Changes to an antibody Fv against a GNAT family acetyltransferase

Target, a GNAT family acetyltransferase from Gammaproteobacteria: MTRLWNDLDKDISRKLKVQPELFFVAEVDGNVIASAMAGYDGHRSAIYYLVVSPAYQGRGVGRLLTGHIEEHLASIGCPKLDIHVRSSNKSVLALYHSLGYSVEDTLCAAKRLIPDTIKRGSGFG

Starting Fv, numbered sequentially along VH and along VL: VH: QVQLQQPGAELVKPGASVKLSCKASGYTDDNTQFNWVKQRPGQGLEWIGNIVLRNGVINYNEKFKRKATLTVDTSSSTAYMQLSSLTSDDSAVYYCVRYNVVTYILDYWGQGTLVTVSA VL: DIVMTQAAPSVSVTPGESVSISCRSSKSRFRIVPKNNIYWFLQRPGQSPQLLIYRVSNRFSGVPDRFSGSGSGTAFTLRISRVEAEDVGVYYCLQHEQLPLTFGAGTKLELK

A model of the two together, with the target as the first chain:
Amino acid sequence: MTRLWNDLDKDISRKLKVQPELFFVAEVDGNVIASAMAGYDGHRSAIYYLVVSPAYQGRGVGRLLTGHIEEHLASIGCPKLDIHVRSSNKSVLALYHSLGYSVEDTLCAAKRLIPDTIKRGSGFG
Amino acid sequence: QVQLQQPGAELVKPGASVKLSCKASGYTDDNTQFNWVKQRPGQGLEWIGNIVLRNGVINYNEKFKRKATLTVDTSSSTAYMQLSSLTSDDSAVYYCVRYNVVTYILDYWGQGTLVTVSA
Amino acid sequence: DIVMTQAAPSVSVTPGESVSISCRSSKSRFRIVPKNNIYWFLQRPGQSPQLLIYRVSNRFSGVPDRFSGSGSGTAFTLRISRVEAEDVGVYYCLQHEQLPLTFGAGTKLELK
Repeated sequence: MTRLWNDLDKDISRKLKVQPELFFVAEVDGNVIASAMAGYDGHRSAIYYLVVSPAYQGRGVGRLLTGHIEEHLASIGCPKLDIHVRSSNKSVLALYHSLGYSVEDTLCAAKRLIPDTIKRGSGFG
Repeated sequence: QVQLQQPGAELVKPGASVKLSCKASGYTDDNTQFNWVKQRPGQGLEWIGNIVLRNGVINYNEKFKRKATLTVDTSSSTAYMQLSSLTSDDSAVYYCVRYNVVTYILDYWGQGTLVTVSA
Repeated sequence: DIVMTQAAPSVSVTPGESVSISCRSSKSRFRIVPKNNIYWFLQRPGQSPQLLIYRVSNRFSGVPDRFSGSGSGTAFTLRISRVEAEDVGVYYCLQHEQLPLTFGAGTKLELK
């Protein structure tokens, strides 16, 4: 869906302007095979958009990338690292459980501040 | 620019301890991690360990874990390395090197402190 | 520990010509950008080391463009074109991909 790709590009563009040092990729011979974003606001940190190329899934890339993010955040004094995953994504939850993460009994509530639909013609223009 | 100020030399006796300093000045912030590097005369470079200025988190090279003790004084932007039970093998130049935790670059070296262990 | 090997302990070059210095790492599986680093440093006689190249191929601020770095996998090269007298010294590679940080043994550049 074109809209979803546009939203991801905007997220990457914004991240490159805010804490770009927390945008990580894994490379083999110059080819990107995985990526993740992390954020730290001085109070909380989180990993977002952990994506591993299908050809490299199940080979420890996600574990390696997460480990480097954990090491870095600890080095700058961050005491705790959250992940945000869909409750239906059992494989990702199992990965993080194996890395020592625990599911917390808390609810997330969200409000969109900027509408997704920026094209006038795509709506009802 | 960041500058790393180290004393030029220390003369010490075998069996004693010495505490080396590295003061960061110029543009300084909490993004500094100090790395310590040993160079014996006519020889290569060995990494000893590092310490984060902001919170004192330390990593040691296992080879030096019983020789070196790293500390920081955040208020003065100064890192310290204490070398214990000195022997002639400890005679070397000791450098501090800044790692910037934001750019991920080891970029600036101090002038080094020459430690001479002599009876 | 990752071993960084600079097979040539010295190289000699005629001023104005080019030279390459090699460094090989004993291990590399995946490289995490931007956190992982491969560096080249120059230590001129009587001076502390200074940064030339970071992240395999990026020149540090103030480094002349006649210095270039390249490499992939485990093999890395520093190339110096139009060598000048001020380039004399010992060149070290360094890996910051895995602790402990490890340097190559150094390659001394001499003029003929």

Nothing here is measured by experiment; structures and binding effects alike are computed predictions.

1. Q: Is VH Val102Arg expected to keep, gain or lose binding to the target? A: It is likely to gain binding. In CDR-H3, Val102 only rests against target Glu21, whereas arginine forms a salt bridge with it. Pairing that negative charge probably explains the gain, and VL Lys35 also picks up a hydrogen bond to target His68. This variant becomes the parent, the best design so far, on which the next step builds.

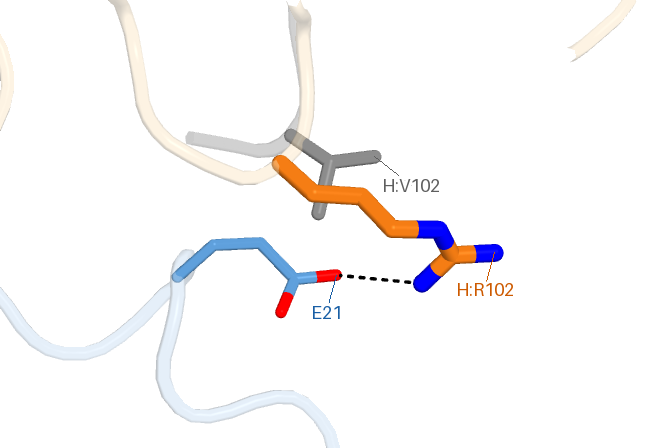
VH Val102Arg beside target Glu21, with the old side chain gray, the new one orange and target residues blue. In every panel, a dashed line is a polar contact in that particular model; some don't hold up in repeat predictions, and the text doesn't count them.

2. Q: Would VH Tyr104Arg + VL Arg29Gln be a gain or a loss? A: A large predicted loss. Tyr104, in CDR-H3, hydrogen-bonds to the backbone of target Glu21 and lies against Glu21, Phe24 and His72. Arg29, in CDR-L1, only grazes target Glu27 and Arg59. The variant cannot be placed reliably on the target. Losing the ring is the likelier cause, though the changes are not separated. The parent stays.

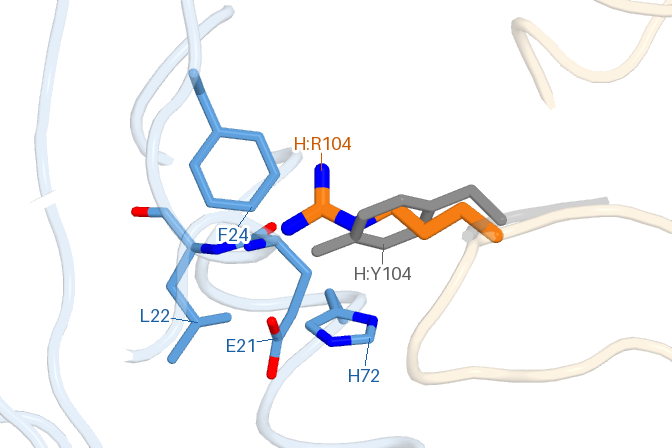
VH Tyr104Arg, overlaid on the parent's pose, with target Glu21, Leu22, Phe24 and His72.

3. Q: Does binding get worse or better with VL Glu97Asp? A: Much worse, the prediction says. Glu97, in CDR-L3, hardly reaches target His68, and aspartate keeps its charge on a shorter side chain. Yet no dependable binding arrangement emerges, which the contacts do not explain. The change is dropped.

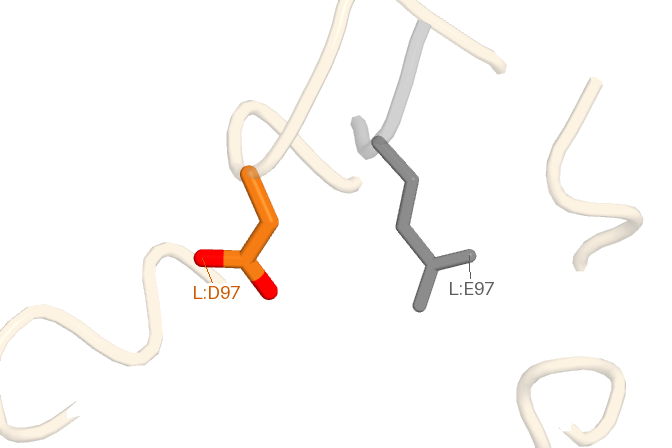
VL Glu97Asp, with no target residue near enough to draw.

4. Q: Is VH Tyr104Leu an upgrade or a downgrade? A: A steep predicted downgrade, with no trustworthy placement on the target. Leucine is hydrophobic, but it lacks both a flat ring to lay against target Phe24 and His72 and a hydroxyl to offer the Glu21 backbone. This lone change suggests that hydrophobicity is not enough here. Tyrosine stays.

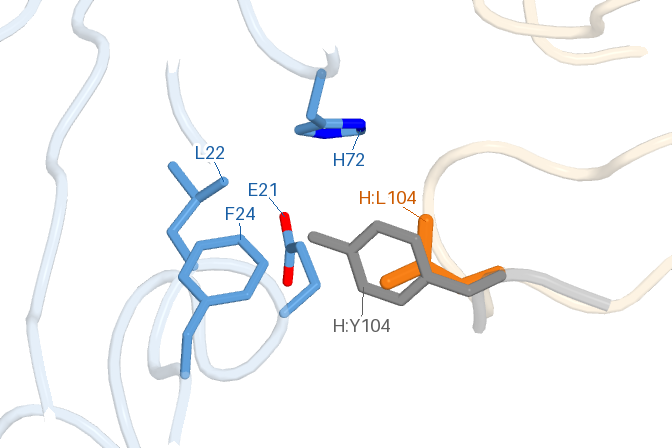
VH Tyr104Leu, overlaid on the parent's pose, with target Glu21, Leu22, Phe24 and His72.

5. Q: Is VL Phe30Trp + VL Arg31Phe a gain or a loss? A: Seemingly a loss, by the prediction. In CDR-L1, Phe30 sits among target Val28, Ile33, Tyr56, Val61 and Leu64, and tryptophan keeps all but Tyr56. Phe31 preserves Arg31's backbone hydrogen bond with target Glu27, which needs no particular side chain. The bulkier ring at 30 may fit less well, or the positive charge near Glu27 may be missed. Neither change is kept.

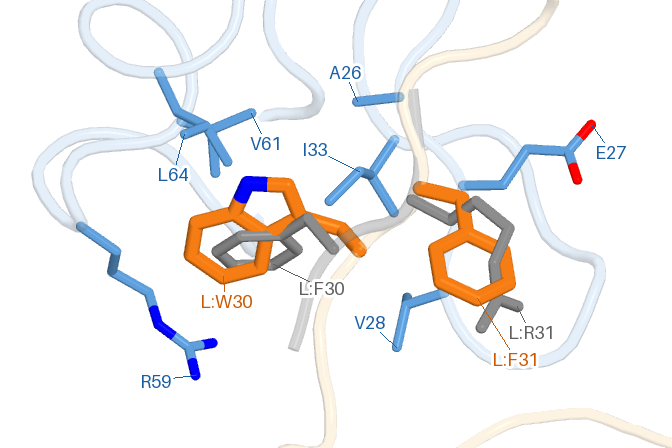
VL Phe30Trp + VL Arg31Phe with target residues including Glu27, Val28, Ile33, Val61 and Leu64.

6. Q: Does VH Tyr104Gln leave binding increased, decreased or unchanged? A: Greatly decreased, as computed, and the binding position becomes uncertain. Glutamine can form hydrogen bonds but offers no aromatic face to target Phe24 and His72. Together with step 4, this suggests that the site needs tyrosine's combination of ring, reach and polar tip. The parent stands.

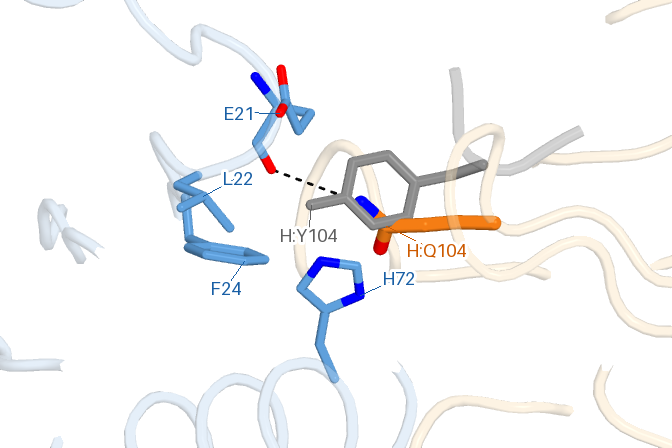
VH Tyr104Gln with target Glu21, Leu22, Phe24 and His72.

7. Q: Is VH Asn55Asp + VL Ile32Thr + VL Glu97Thr expected to keep, gain or lose binding? A: It is likely to lose heavily, with no credible complex modelled. Ile32, in CDR-L1, fills a largely hydrophobic patch of target Phe24, Ala26, Leu64, Leu65 and His68, which a smaller, polar threonine should suit poorly. Asn55, in CDR-H2, only brushes target Ser75, Ile76 and Gly77. Glu97 is also peripheral, but step 3 shows its sensitivity, so position 32 cannot take sole blame. All are discarded.

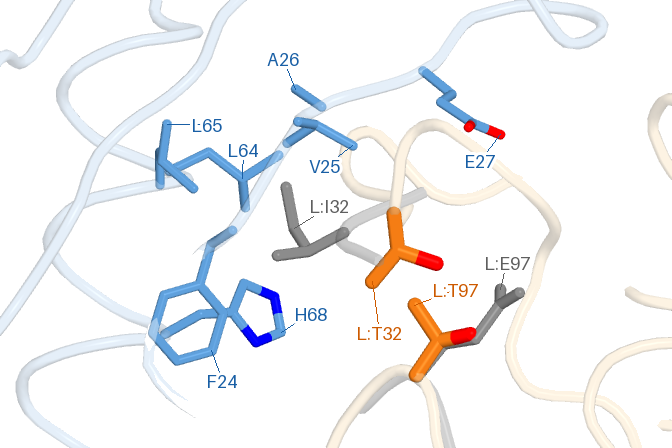
VL Ile32Thr + VL Glu97Thr, overlaid on the parent's pose, with target residues including Phe24, Ala26, Leu64, Leu65 and His68.

8. Q: Would VH Tyr104His + VL Lys35Glu be a gain or a loss? A: A large predicted loss, leaving the Fv without a clear position. Lys35, in CDR-L1, forms a salt bridge with target Glu71, hydrogen-bonds to His68 and leans on His72. Glutamate would put like charges together. Histidine keeps a ring at 104 but may be too short to reach the target Glu21 backbone. Either change could be responsible, and the parent stays.

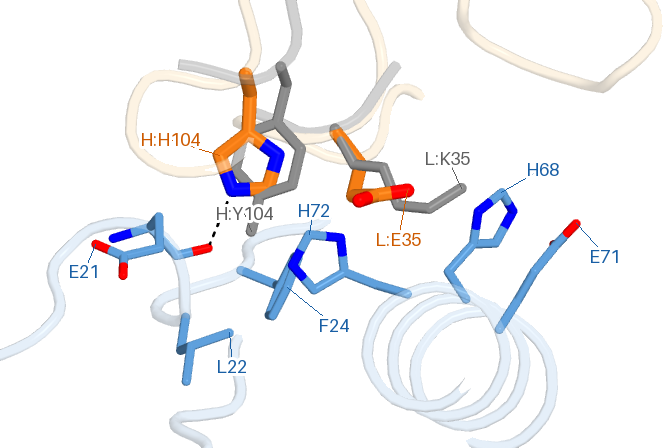
VH Tyr104His + VL Lys35Glu with target residues including Glu21, Phe24, His68, Glu71 and His72.

9. Q: Does binding get worse or better with VL Pro34Leu + VL Lys35Leu? A: Better, most likely, in a shifted predicted pose. In CDR-L1, Pro34 touches only target Phe24, while leucine spreads across Leu22, Phe23 and Phe24. Leu35 gives up lysine's contacts with the target helix, instead resting on Phe23 and Val25 and pairing its backbone with Phe23. The loop appears to run further along this hydrophobic target strand, perhaps freed by the removal of rigid proline, though neither change is tested alone. Elsewhere, VH Gln33 gains a hydrogen bond to the target Ser75 backbone, and VH Val52 meets Ile76 and Gly77. VH Arg102 loses its salt bridge, and VH Tyr104 loses its hold on the target Glu21 backbone and Phe24. This variant is the new parent.

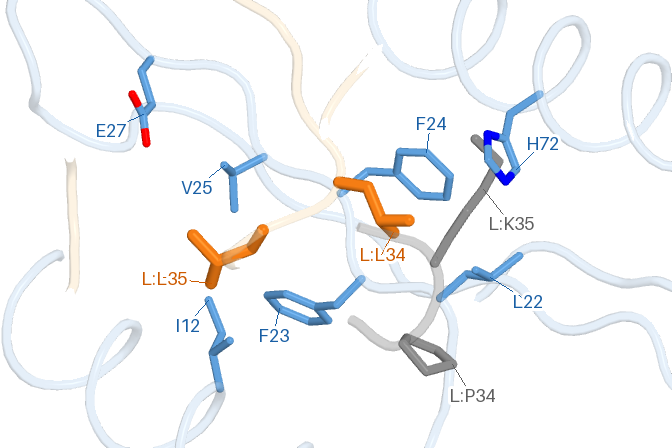
VL Pro34Leu + VL Lys35Leu, with the old binder overlaid on the new pose, near target residues including Leu22, Phe23, Phe24 and Val25.

10. Q: Is VH Gln33Arg + VH Asn55Asp + VL Ile32Arg an upgrade or a downgrade? A: A severe predicted downgrade, with no convincing fit. Gln33, in CDR-H1, and Asn55 hydrogen-bond to the backbone of target Ser75 and Gly77 respectively, and their replacements may disturb those bonds. Arginine at VL 32 would push a charge among target Ala26, Leu64, Leu65 and His68, a plausible but unproven cause. None is kept.

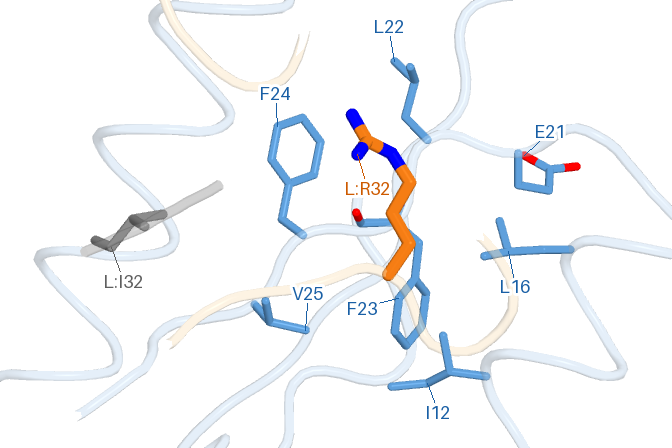
VL Ile32Arg, overlaid on the parent's pose, with target residues including Leu22, Phe23, Phe24 and Val25.

11. Q: Is VH Arg102His + VL Leu35Ser a gain or a loss? A: Seemingly a large loss, and the modelled placement is unreliable. Arg102 now hydrogen-bonds to the backbone of target Asp41, which the shorter histidine may not reach. Serine at VL 35 could still pair through its backbone but would leave target Phe23 and Val25 poorly covered. Both effects may contribute. The parent stands.

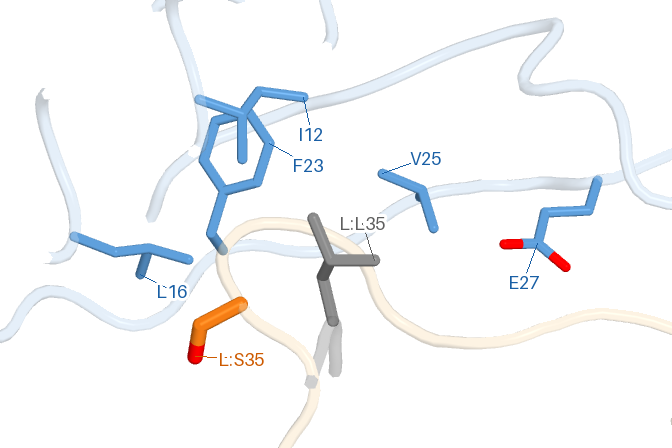
VL Leu35Ser, overlaid on the parent's pose, with target residues including Phe23, Val25 and Glu27.

12. Q: Does VL Phe30His + VL Ile32Met + VL Leu34Phe leave binding increased, decreased or unchanged? A: Sharply decreased, as computed, with no well-defined complex. Histidine brings polarity to Phe30's site on target Ala26, Val28 and Leu64. Methionine and phenylalanine stay hydrophobic but alter the shapes meeting target Leu64 and Leu65, and Leu22 through Phe24, respectively. The loop may need a close fit, though no single cause is isolated. All are dropped.

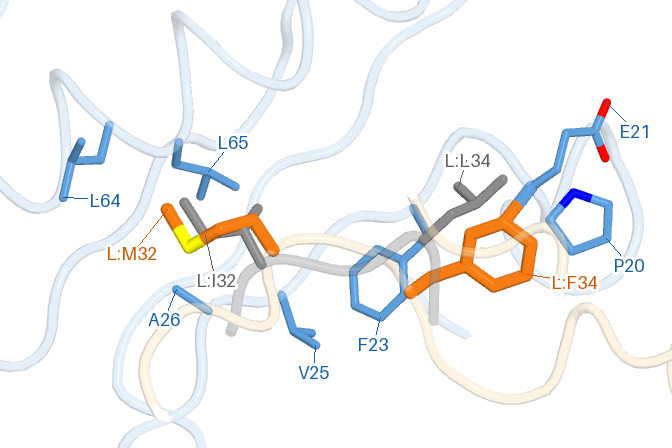
VL Ile32Met + VL Leu34Phe with target residues including Phe23, Val25, Ala26, Leu64 and Leu65.

13. Q: Is VL Phe30His + VL Arg31Lys expected to keep, gain or lose binding? A: It is likely to lose a great deal, and its position is unresolved. Arg31 now adds a salt bridge to its backbone bond with target Glu27. Lysine keeps the charge but not arginine's broad hydrogen-bonding tip. Histidine on the hydrophobic patch is shared with step 12, which makes it a suspect without clearing lysine. The parent stays.

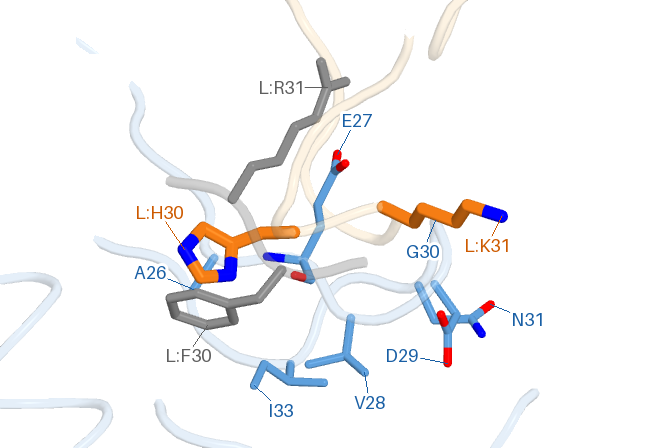
VL Phe30His + VL Arg31Lys, overlaid on the parent's pose, with target residues including Ala26, Glu27, Val28 and Ile33.

14. Q: Would VH Arg54Thr + VH Tyr104Asn + VL Arg29Ile be a gain or a loss? A: A large predicted loss, without a dependable fit. Tyr104 now lies against target Pro20 and Leu22 and hydrogen-bonds to the Tyr40 backbone, a span probably beyond asparagine. Threonine is unlikely to preserve the hydrogen bonds from Arg54, in CDR-H2, to target Tyr40 and the Gly77 backbone. Arg29 pairs with target Asp29 through its backbone, as isoleucine could in principle. Earlier steps point toward position 104, although in a different pose. None is kept.

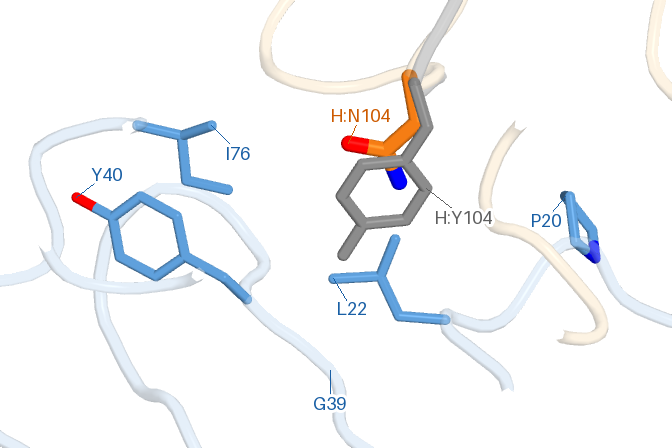
VH Tyr104Asn, overlaid on the parent's pose, with target Pro20, Leu22, Gly39, Tyr40 and Ile76.

15. Q: Does binding get worse or better with VH Arg54Lys + VH Gly56Ser + VL Val56Ala? A: Better, most likely, by the prediction. Lys54 gives up arginine's hydrogen bonds and only skims target Gly42 and His43. Neither VH 56, in CDR-H2, nor VL 56, in CDR-L2, holds a lasting target contact before or after. However, VH Val57 gains contact with target Gly77, and VH Val101 with Tyr40. The loops may settle more closely, but the changed residues' own contacts do not explain the gain. All carry forward into a new parent.

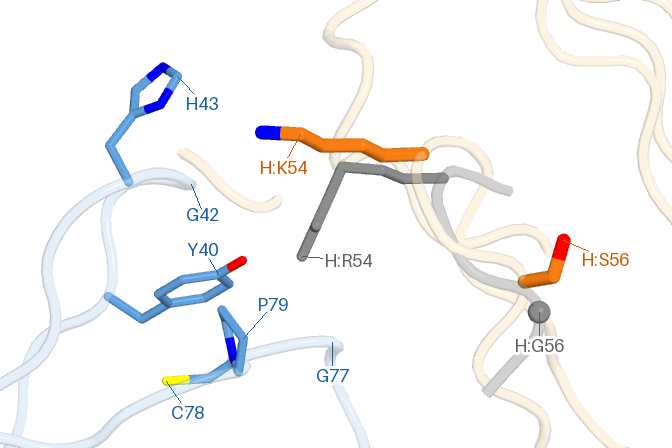
VH Arg54Lys + VH Gly56Ser with target residues including Tyr40, Gly42, His43 and Gly77.

16. Q: Is VH Leu53His + VH Arg102Thr + VL Glu97Leu an upgrade or a downgrade? A: A steep predicted downgrade, with no reliable placement. Leu53, in CDR-H2, has no lasting target contact, Arg102 now only grazes target Pro20, and Glu97 hardly reaches His68. These contacts do not explain the loss, although changing Glu97 recalls step 3. The parent stands.

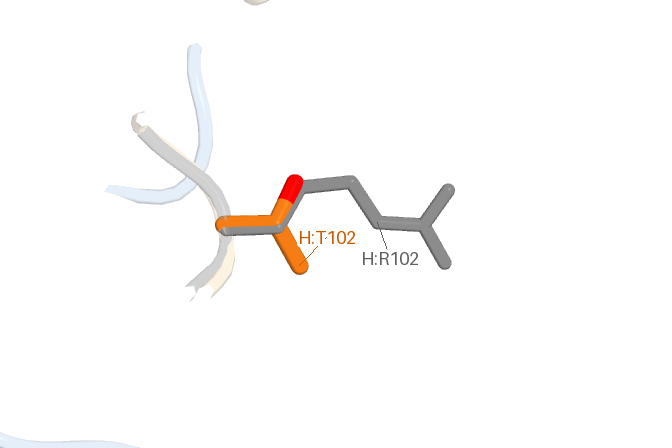
VH Arg102Thr, overlaid on the parent's pose, with no target residue near enough to draw.

The best design overall comes from step 15 and carries VH Arg54Lys + Gly56Ser + Val102Arg and VL Pro34Leu + Lys35Leu + Val56Ala. It is predicted to bind far better than the starting Fv, with moderate confidence in the modelled interface.

Final Fv: VH: QVQLQQPGAELVKPGASVKLSCKASGYTDDNTQFNWVKQRPGQGLEWIGNIVLKNSVINYNEKFKRKATLTVDTSSSTAYMQLSSLTSDDSAVYYCVRYNVRTYILDYWGQGTLVTVSA VL: DIVMTQAAPSVSVTPGESVSISCRSSKSRFRIVLLNNIYWFLQRPGQSPQLLIYRASNRFSGVPDRFSGSGSGTAFTLRISRVEAEDVGVYYCLQHEQLPLTFGAGTKLELK

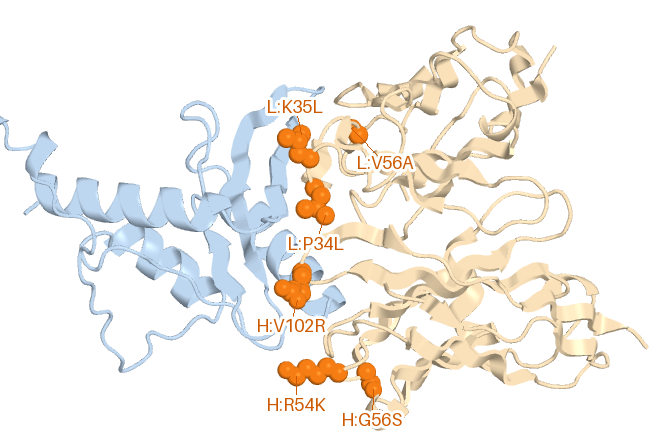
The whole final complex, with the target pale blue, the binder pale orange and side chains that differ from the start as orange spheres.

The predictions favor a CDR-L1 that pairs its backbone along the target from Phe23 to Asp29, through VL 29, 31, 33 and 35. They favor hydrophobic side chains along this loop: Phe30 and Ile32 against target Ala26 and the Leu64 helix, and Leu34 and Leu35 over Leu22 through Val25. VL Arg31 supplies a positive partner for target Glu27.

On VH, they favor tyrosine at 104, lying against target Pro20 through Leu22 and bonding to the Tyr40 backbone. Neutral amides at 31, 33, 55 and 59 hydrogen-bond to the backbone of target Gly42, Ser75 and Gly77, while valines at 52, 57 and 101 cover Ser75 through Gly77 and Tyr40. VH Arg102 helps in the early pose, but its salt bridge does not survive the shift.

The predictions argue against replacing VH Tyr104 or VL Glu97, despite the latter's slight contact. On evidence from combined changes only, they also discourage polar or charged side chains at VL 30, 32 and 35, where the final loop meets the target's hydrophobic surface.